# Side Chains at the Interface: A Minibinder on a Thioesterase Domain Protein

## The starting design

Q: What is the target, and how does the starting design sit on it?

A: The target is a thioesterase domain-containing protein from Burkholderiales, and the binder is a 71-residue minibinder. Every structure and every verdict below is computed by a prediction model; nothing has been measured in the lab.

Target sequence: MSSGAPHRHAEAVAFRLPPDRLVARLAGFNQRREVSWFGLEGAFEGQGDAVVRFVRVDAGVLGGGGTAAINGGVIAAGFDAACVLAAAAQFEAEVVVTLTLQVQYLRLARVGPGLEFRAQVSKSVRHLCFVQAQLIDRDDHAFKTLASAMATLAPG

Starting binder sequence: SKEYVFRDENGDRIATVKVEPFRDADDDDDDDDDEVLATLTITYHGSAIDEFFRRVIQIFADNGLFVADDS

Here is the predicted structure of the unmutated complex.
């Protein structure tokens, strides 16, 4: 029995690659120019979560002038990154491409160290996977969903 | 709603982006609680380019939605 298990899981799709391949995929992801440009860093957590956080927030990149709220296009880039990272753990192919991305913007996302994108594969088949993701602020005790996304991705 | 088609330097489609403002009532009440602000749908037709999301940032700025404060 794992610690403190939530009891409302649908059968979540776990990472299909072994740990050494996950380490390699994560290293490649974190070296991509677009990930670095947006000040993002990814990680794998648990058995199936891809997490992307802001590790640097430049005023000139995110909206000019040191803003408190993050532009919706930056949020979309973060979701694409998180969904790509989640899908990268499902295929032998080193390249994974997004086919579709749909984002719902629910609340303004404020700049802060607790802000994170969380993505989980809901279904994976040989040539396609489906990913769901949420943007939350870990420092908000209510954990309100700021935005949500659904994506389809394929090995390249 | 507005739809944008992105093309590479050869004129080939890279992506289609649709932005839909998603408000249930008039927006003269600027409360930030629980209001759905917008939906974005992207369909990719080719490989993503690093300028793509910078252009999506400009779409949000042009429409006055989800823009960052300029403090």
């Amino acid at each position: 029995m794992s610690s403190g298990a939530p009891h409302r899981h649908a059968e979540a799709v776990a990472f299909r690659l072994p740990p050494d391949r996950l380490v390699a995929r994560l290293a490649g992801f974190n070296q991509r120019r677009e990930v670095s440009w947006f000040g993002l860093e990814g990680a794998f957590e648990g058995q199936g979560d891809a997490v992307v956080r802001f590790v640097r927030v430049d005023a000139g990149v995110l909206g000019g002038g040191g803003t408190a709220a993050i532009n919706g296009g930056v949020i979309a880039a973060g979701f694409d990154a998180a969904c790509v990272l989640a899908a990268a753990a499902q295929f032998e192919a080193e390249v994974v491409v997004t086919l579709t991305l749909q984002v719902q913007y629910l609340r303004l996302a404020r700049v802060g160290p607790g802000l994170e994108f969380r993505a989980q594969v809901s279904k994976s088949v040989r040539h396609l996977c489906f990913v769901q993701a949420q943007l939350i602020d870990r420092d908000d005790h209510a954990f309100k969903t700021l935005a949500s996304a659904m994506a389809t991705l394929a090995p390249g | 709603s507005k739809e944008y088609v992105f093309r590479d330097e050869n004129g080939d489609r890279i992506a289609t982006v649709k932005v839909e403002p998603f408000r249930d009532a008039d927006d003269d009440d600027d409360d930030d609680d629980d209001e759905v602000l917008a939906t974005l749908t992207i369909t990719y037709h080719g490989s993503a380019i690093d300028e793509f999301f910078r252009r999506v940032i400009q779409i949000f700025a042009d429409n006055g939605l989800f823009v960052a404060d300029d403090s």

In the model, the binder lays strand 3 along a target strand. Its Leu37, Ala38, Leu40, Ile42 and Tyr44 pair backbone to backbone with target residues from Tyr105 back to Leu99. Beside the strand, binder helix 1 sets Phe53, Arg54, Val56, Ile57 and Phe60 against target Phe38, Trp37, the glycines Gly72 and Gly73, and Ala76 and Ala77. Binder loops complete the contact: Asp33 forms a salt bridge with target Arg107, and Phe66 rests on Gly72, Tyr105 and Leu108. This design is the first reference.

## 1. Asp32 and Phe66

Q: What do D32E + F66Y do in the binder's loops? Asp32 has no steady target contact, while Phe66 touches target Gly72, Tyr105 and Leu108.

A: The variant comes out behind the reference in the prediction, so the reference stays. Glu32 still finds no steady partner, and Tyr66 keeps only Gly72. The added hydroxyl may suit this largely nonpolar spot poorly, though the two replacements are not separated.

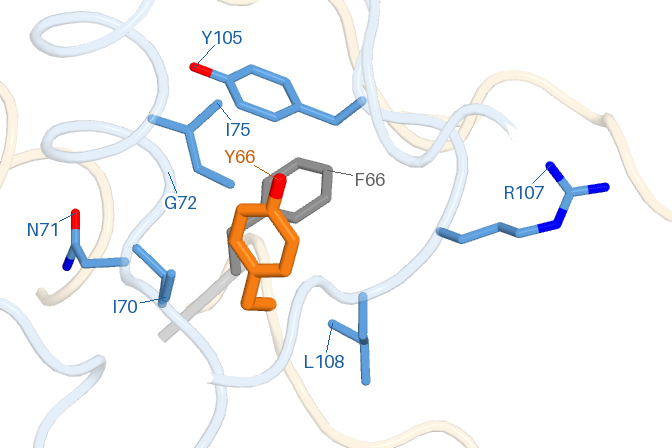
Close-up of F66Y near target Gly72, Tyr105 and Leu108, with the old side chain gray, the new one orange and the target's residues blue. The close-ups each come from a single predicted structure, whose polar contacts are dashed; the text follows the consensus of the predictions, so the two can differ.

## 2. Phe60 and Phe66

Q: What if two aromatic rings become aliphatic, as F60I + F66L? Phe60, on helix 1, lies against target Gly72, Gly73 and Tyr105; Phe66 covers Gly72, Tyr105 and Leu108.

A: This pair is predicted to be deleterious, and the reference is kept. Ile60 holds only Gly72, and Leu66 just grazes Tyr105. Elsewhere, Asp33 gains a backbone hydrogen bond to Arg107 and Thr39 meets Gln102, but Leu40 loses Val103, Ile57 loses its backbone hydrogen bond to Asn71, and Asp50 nears the like-charged Glu34. Lost nonpolar contact is a likely cause, shared between the replacements.

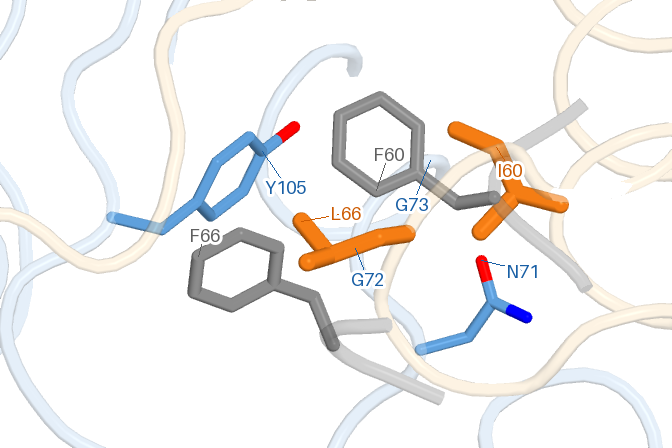
Close-up of F60I and F66L near target Gly72, Gly73 and Tyr105.

## 3. Asp34 and Ile57

Q: How does the model rate D34V + I57L? Asp34, in a loop, only brushes target Leu106. Ile57, on helix 1, packs against Phe38, Asn71, Gly73 and Val74, and its backbone hydrogen-bonds to Asn71.

A: It is less likely to bind than the reference, by the model, and is not carried forward. Val34 has no steady contact, and Leu57 retains only a faint touch on Gly73. Leucine is as greasy as isoleucine, so a difference in side-chain shape may matter here, but the pair cannot be untangled.

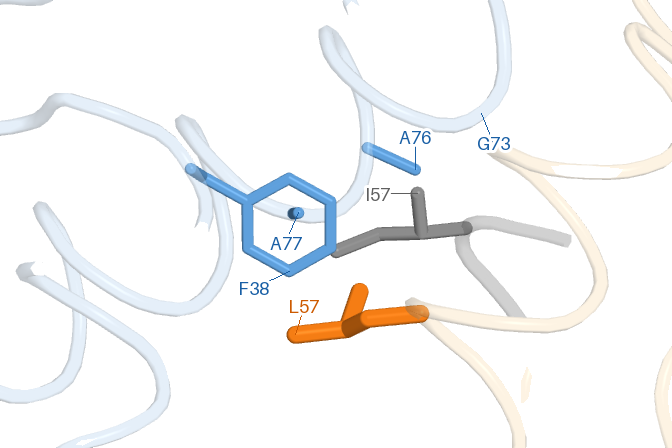
Close-up of I57L near target Phe38, Gly73, Ala76 and Ala77.

## 4. Phe53

Q: Can a polar side chain stand in for a ring with F53N? Phe53, on helix 1, packs against target Phe38, Ala76, Ala77 and Asp80.

A: The replacement is predicted to be deleterious, and the reference is unchanged. The model does not place Asn53 with confidence, so its contacts cannot be read. A small polar amide probably makes a poor substitute for a phenyl ring beside Phe38 and two alanines.

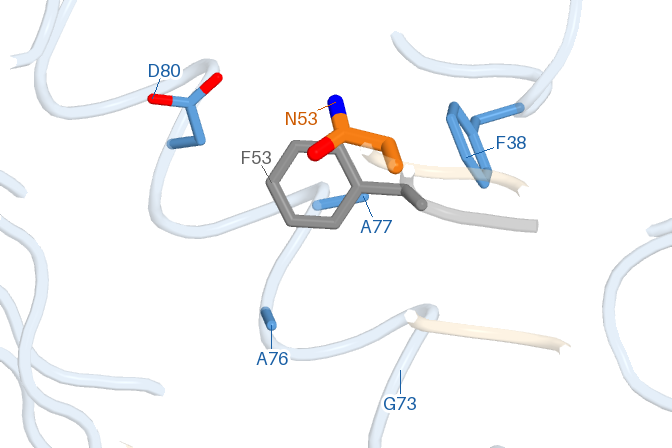
Close-up of F53N near target Phe38, Ala76, Ala77 and Asp80.

## 5. Phe60

Q: What does F60H change? Phe60 faces target Gly72, Gly73 and Tyr105 from helix 1.

A: The variant falls behind the reference in the prediction, and the reference holds. His60 has no reliably predicted position. Histidine is still aromatic but more polar, which may be the drawback in this mostly nonpolar setting.

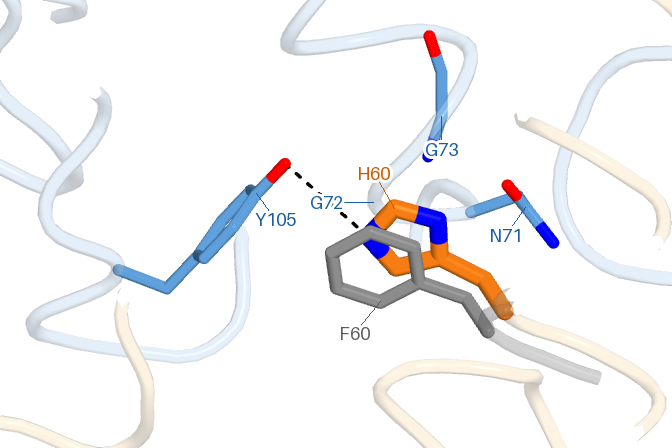
Close-up of F60H near target Gly72, Gly73 and Tyr105.

## 6. Phe53 and Asp69

Q: Would a smaller nonpolar residue do, in F53V + D69Q? Phe53 fills the space by target Phe38, Ala76, Ala77 and Asp80; Asp69, in a loop, makes only light contact with Gly64 and Thr67.

A: By the model, this pair is less likely to bind than the reference, which remains in place. Neither new side chain is positioned with confidence. Valine is nonpolar but much smaller than phenylalanine, so lost bulk is a plausible reason, with any share due to D69Q unknown.

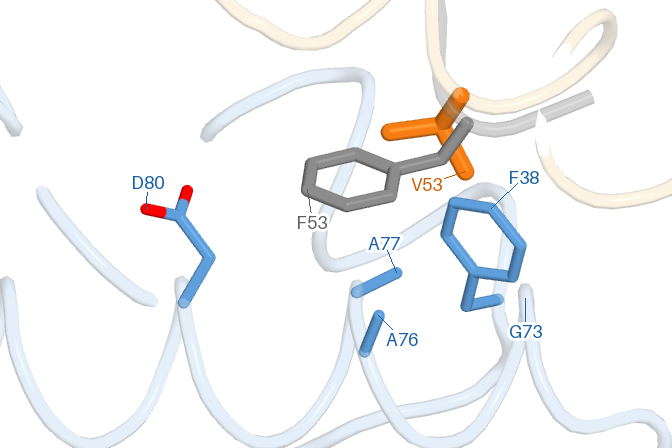
Close-up of F53V near target Phe38, Ala76, Ala77 and Asp80.

## 7. Phe60

Q: Does F60Y, which keeps the ring and adds a hydroxyl, preserve the helix 1 contact with target Gly72, Gly73 and Tyr105?

A: It comes out behind in the prediction, and the reference is retained. The model gives no dependable placement for Tyr60, so what it touches is unclear. The extra polar group may be unwelcome where Phe60 offers a purely nonpolar ring.

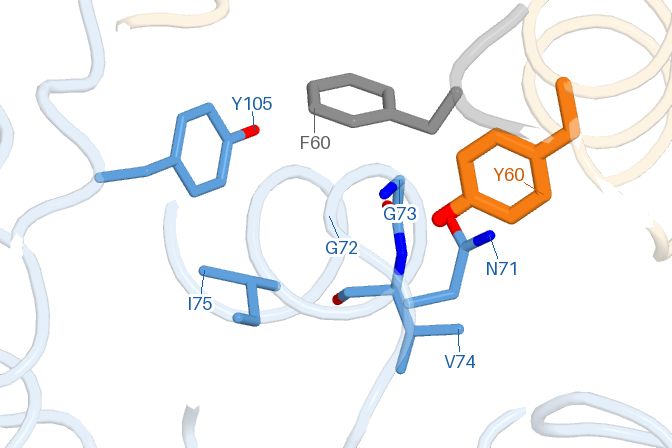
Close-up of F60Y near target Gly72, Gly73 and Tyr105.

## 8. Leu40 and Phe53

Q: What follows from L40P + F53H? Leu40, on strand 3, pairs backbone to backbone with target Val103 and packs on Val103 and Tyr105. Phe53 packs on Phe38, Ala76, Ala77 and Asp80.

A: The pair is predicted to be strongly deleterious, and the reference stays. Neither replacement has a trustworthy placement. Proline lacks the backbone NH that strand pairing uses, and histidine is more polar than phenylalanine; either could contribute.

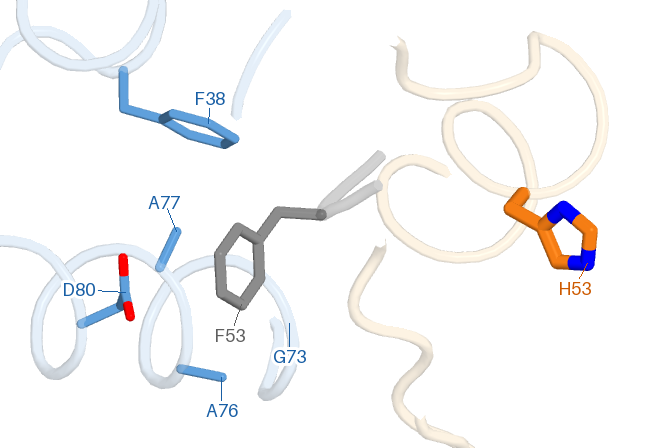
Close-up of F53H near target Phe38, Ala76, Ala77 and Asp80.

## 9. Phe60 and Phe66

Q: How does the surface take two positive charges, F60K + F66K? The original rings share target Gly72 and Tyr105, with Phe60 also on Gly73 and Phe66 also on Leu108.

A: This variant lands far behind the reference in the prediction and is set aside. Neither lysine is confidently placed. Two charged side chains replacing two nonpolar rings would be expected to cost nonpolar contact, although their separate effects are unknown.

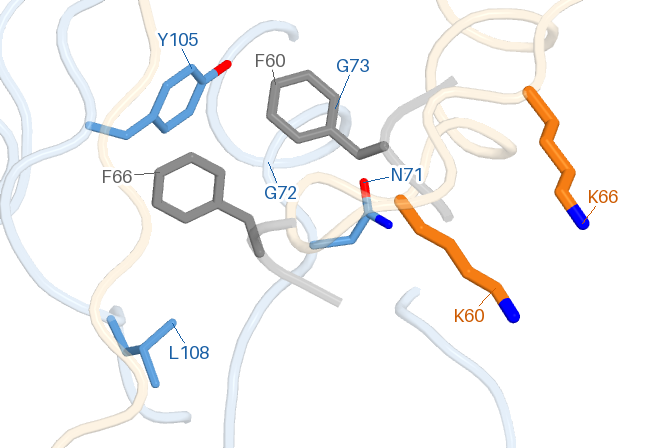
Close-up of F60K and F66K near target Gly72, Gly73, Tyr105 and Leu108.

## 10. Val67 and Ser71

Q: What do V67A + S71L do near the binder's C-terminal end? Val67 has no steady target contact, and Ser71 makes only a slight one with Gly65.

A: The replacements are predicted to be about neutral, so the reference is not updated. Ala67 lightly meets Thr67 of the target, while Leu71 has no steady partner. With so little contact before or after, a small effect is unsurprising.

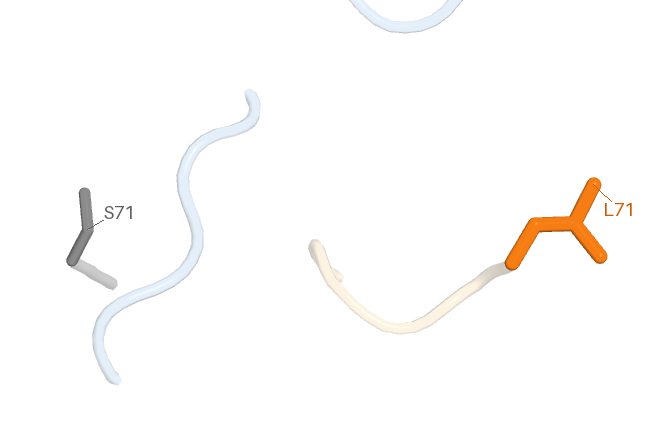
Close-up of S71L, with no target residue close enough to be drawn.

## 11. Leu40

Q: What does L40P do alone, in the middle of strand 3, where Leu40 pairs with the backbone of target Val103 and packs on Val103 and Tyr105?

A: On its own, the replacement is predicted to be strongly deleterious, and the reference is untouched. Pro40 has no confident position. The likely reason is proline's missing backbone NH, together with the loss of leucine's side chain.

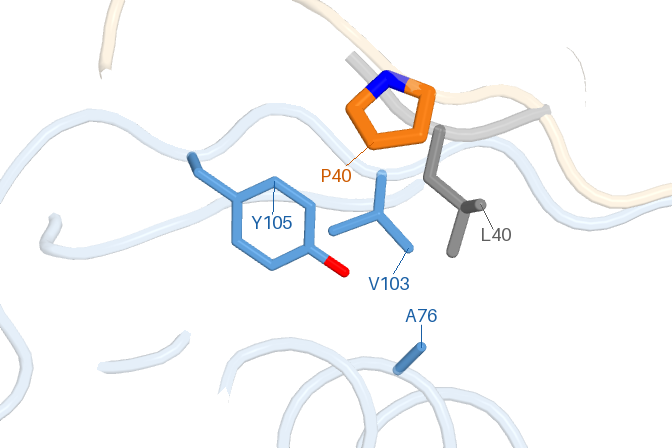
Close-up of L40P near target Ala76, Val103 and Tyr105.

## 12. Ala38 and Ala61

Q: Can larger side chains add contact through A38E + A61L? Ala38 pairs with the backbone of target Tyr105 on strand 3; Ala61, on helix 1, only grazes Asn71.

A: The variant is less likely to bind than the reference, by the model, and the reference persists. Glu38 keeps the backbone pairing and packs on Tyr105, while Leu61 lightly touches Leu62, Gly63, Gly64 and Asn71. Asp32 and Asp34 gain salt bridges with Arg107 and Arg110, and Asp34 pairs with the backbone of Leu108. However, Leu37 loses its backbone pairing with Tyr105 and its packing on Tyr105 and Arg107. That loss may outweigh the gains, but neither replacement can be singled out.

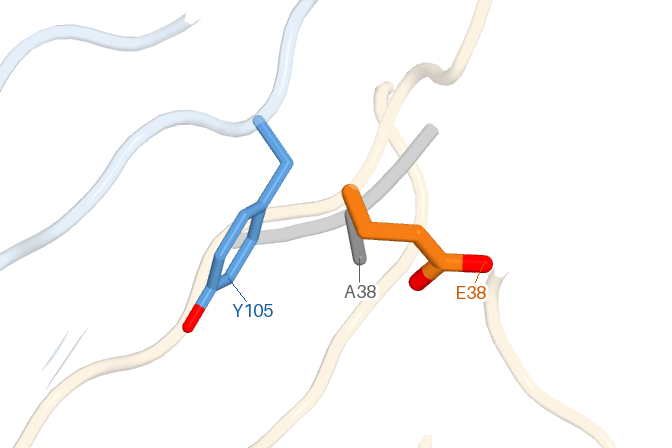
Close-up of A38E near target Tyr105.

## 13. Val36

Q: What happens with V36L, just before strand 3, where Val36 packs on target Leu106?

A: The variant comes out ahead in the prediction and becomes the new reference. Leu36 now packs on Gln104 instead of Leu106. Leucine's longer nonpolar side chain may suit this edge better, though one contact exchanged for another explains little.

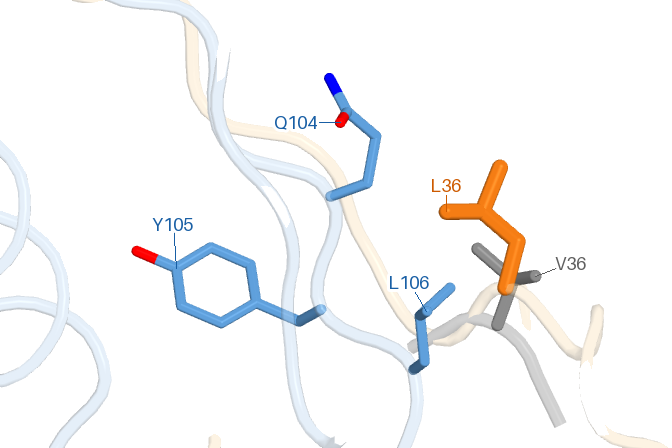
Close-up of V36L near target Gln104, Tyr105 and Leu106.

## 14. Asp33 and Asp70

Q: Starting now from the reference with Leu36, what do D33N + D70Q cost? Asp33 has a salt bridge with target Arg107, and Asp70 packs on Gly65.

A: The pair is predicted to be roughly neutral, and the Leu36 reference remains. Asn33 only skims Arg107, having lost the charge needed for a salt bridge, while Gln70 still packs on Gly65. Perhaps that single salt bridge adds little, with several other acidic residues nearby.

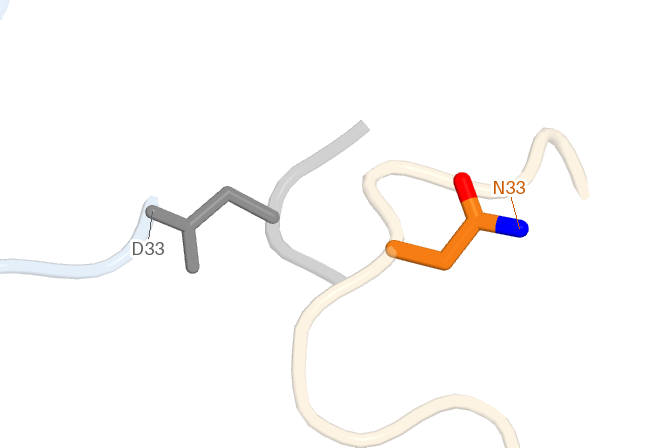
Close-up of D33N, with no target residue close enough to be drawn.

## 15. Phe53 and Asp70

Q: What of F53L + D70F? Phe53 packs on target Phe38, Ala76, Ala77 and Asp80; Asp70 rests on Gly65.

A: It falls far behind the reference in the prediction, so the reference stands. Leu53 keeps Phe38 and Asp80 but loses both alanines, and Phe70 finds no steady contact. Ile57 also loses its backbone hydrogen bond to Asn71, while Asp50 lies against Glu34, another acid. Leucine is nonpolar but lacks a ring, a possible part of the cost.

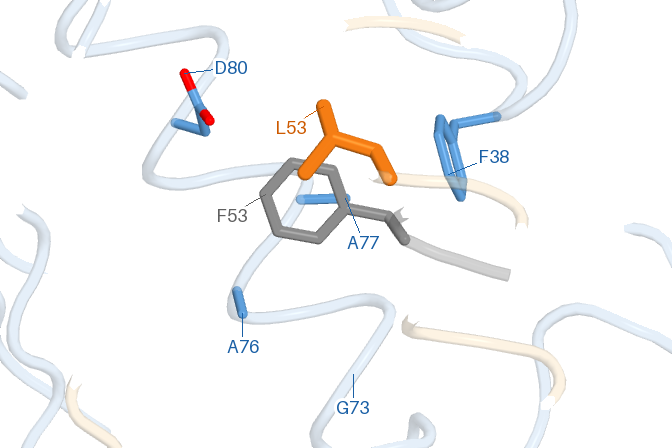
Close-up of F53L near target Phe38, Ala76, Ala77 and Asp80.

## 16. Ile57 and Ala61

Q: What do I57A + A61D do on helix 1? Ile57 packs on target Phe38, Asn71, Gly73 and Val74, with a backbone hydrogen bond to Asn71; Ala61 barely reaches Asn71.

A: The pair is predicted to be beneficial, and both replacements join the reference. Ala57 keeps the backbone hydrogen bond and the Gly73 contact. Asp61's side chain hydrogen-bonds to Asn71 and to the backbone of Gly64, and Arg54 now reaches Phe38. The new polar bonds are a likely benefit, but the two replacements are not tested apart.

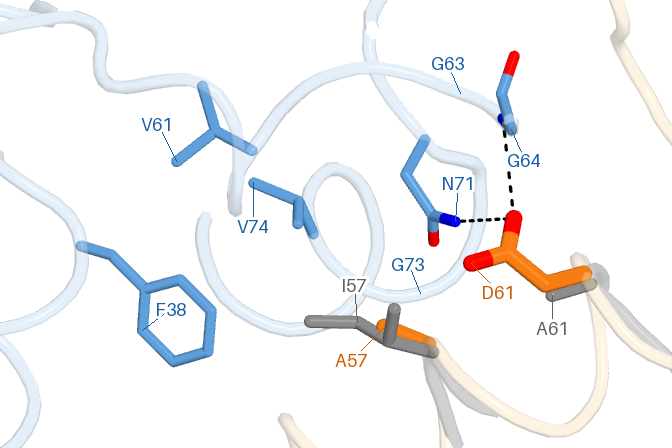
Close-up of I57A and A61D near target Phe38, Gly64, Asn71, Gly73 and Val74.

## 17. Asp24 and Phe66

Q: With Leu36, Ala57 and Asp61 in the reference, what do D24E + F66L add? Asp24 has no steady target contact; Phe66 touches Gly72, Tyr105 and Leu108.

A: By the model, this variant is more likely to bind, and it becomes the new reference. Glu24 remains without a steady partner. Leu66 packs on Tyr105 alone, while Val56 gains Gly73. Contacts at position 66 shrink, so they do not explain the gain, and credit cannot be divided.

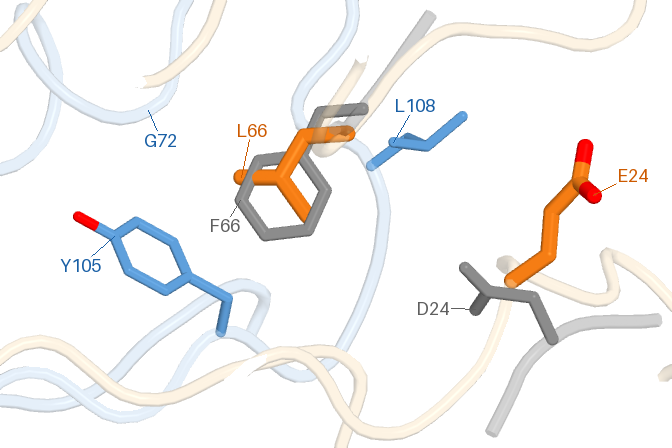
Close-up of D24E and F66L near target Gly72, Tyr105 and Leu108.

## 18. Phe53

Q: Does F53Y improve the helix 1 contact with target Phe38, Ala76, Ala77 and Asp80 by adding a hydroxyl?

A: The replacement is predicted to be deleterious, and the reference does not change. Tyr53 keeps all four contacts and even adds a hydrogen bond to Asp80. The listed contacts therefore do not explain the result.

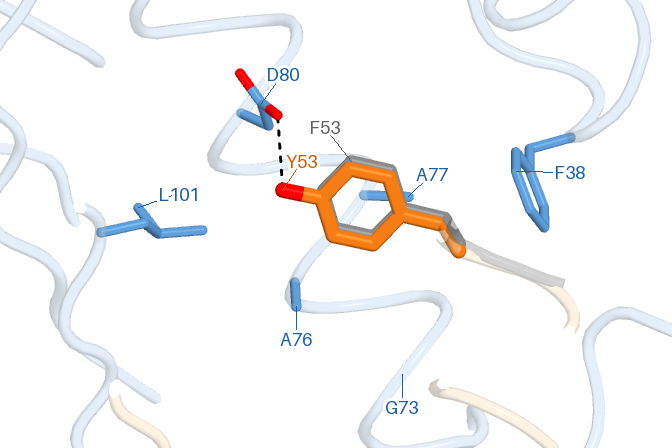
Close-up of F53Y near target Phe38, Ala76, Ala77 and Asp80.

## 19. Tyr44 and Phe53

Q: What if both aromatics near target Asp80 go, as Y44T + F53N? Tyr44 hydrogen-bonds to Asp80, packs on Thr98 and Leu99, and pairs with Leu99's backbone; Phe53 packs on Phe38, Ala76, Ala77 and Asp80.

A: The pair drops far behind the reference in the prediction and is not adopted. Thr44 keeps the backbone pairing and its side chain bonds to the backbone of Thr98; Asn53 bonds to Asp80 and touches Phe38 and Ala77. Thr41 gains Gln102 and Ile49 gains Asp80 and Thr98, but Ile42 loses Leu101 and Val56 loses Gly73. Losing two aromatic side chains probably outweighs the new polar contacts.

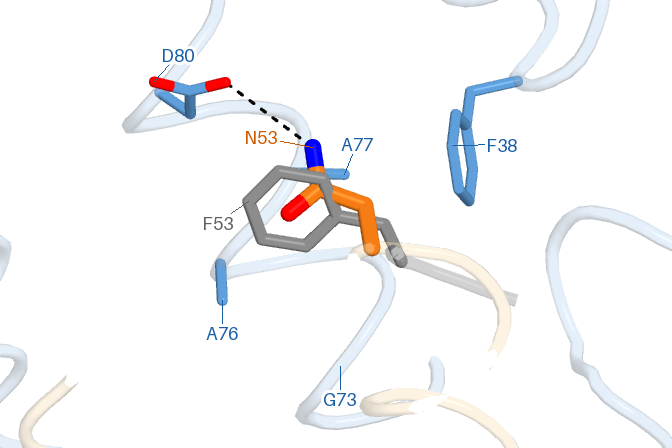
Close-up of F53N near target Phe38, Ala76, Ala77 and Asp80.

## The final design

Q: Which design ends up best, and how does it sit?

A: It is the variant from section 17, carrying V36L, I57A, A61D, D24E and F66L, and it is predicted to be far better than the start.

Final binder sequence: SKEYVFRDENGDRIATVKVEPFREADDDDDDDDDELLATLTITYHGSAIDEFFRRVAQIFDDNGLLVADDS

Its interface is confidently modelled. Strand 3 keeps its backbone pairing, Phe53 and Phe60 keep their nonpolar contacts, and Asp61 holds Gly64 and Asn71. Among the loops, Asp27 forms a salt bridge with target Arg110 and Asp32 with Lys144.

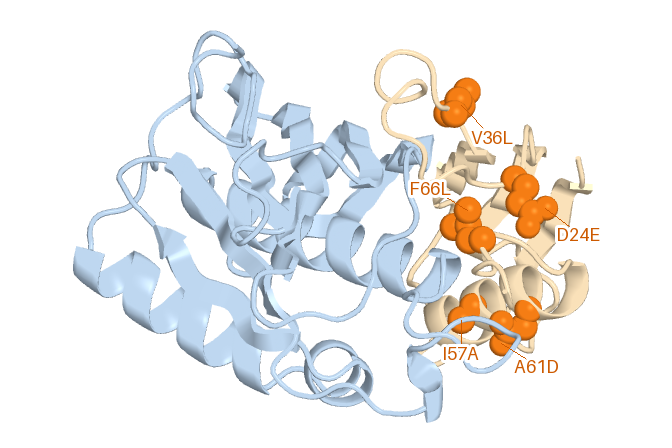
The whole final complex, with the target pale blue, the binder pale orange and the side chains that differ from the start shown as orange spheres.

## What this target wants from a binder

Q: What do the predictions favor at this surface?

A: They favor an unbroken strand 3 pairing with the target from Leu99 to Tyr105; proline at position 40 is the clearest thing to avoid. They favor phenylalanine at position 53, against target Phe38, Ala76 and Ala77: every other residue tried there falls behind, even tyrosine, though some came with partners. Phenylalanine is also favored at position 60, by Gly72, Gly73 and Tyr105, where histidine and tyrosine each lose ground alone.

Position 66 is more forgiving. Leucine there appears in one variant that falls behind and one that comes out ahead, each time with another replacement, while lysine appears only in a poor pair. Leucine at 36 is favored by a test of its own. Alanine at 57 with aspartate at 61 is favored as a pair, which suggests a small residue near Gly73 and a hydrogen-bonding one near Asn71 and Gly64.

Acidic loop residues suit target Arg107, Arg110 and Lys144 by charge, yet losing the Asp33 salt bridge appears tolerable. Acidic side chains near target Glu34 look less suitable on charge grounds, and Asp50 still sits there in the final design, untested. Whether any of these designs binds remains unknown.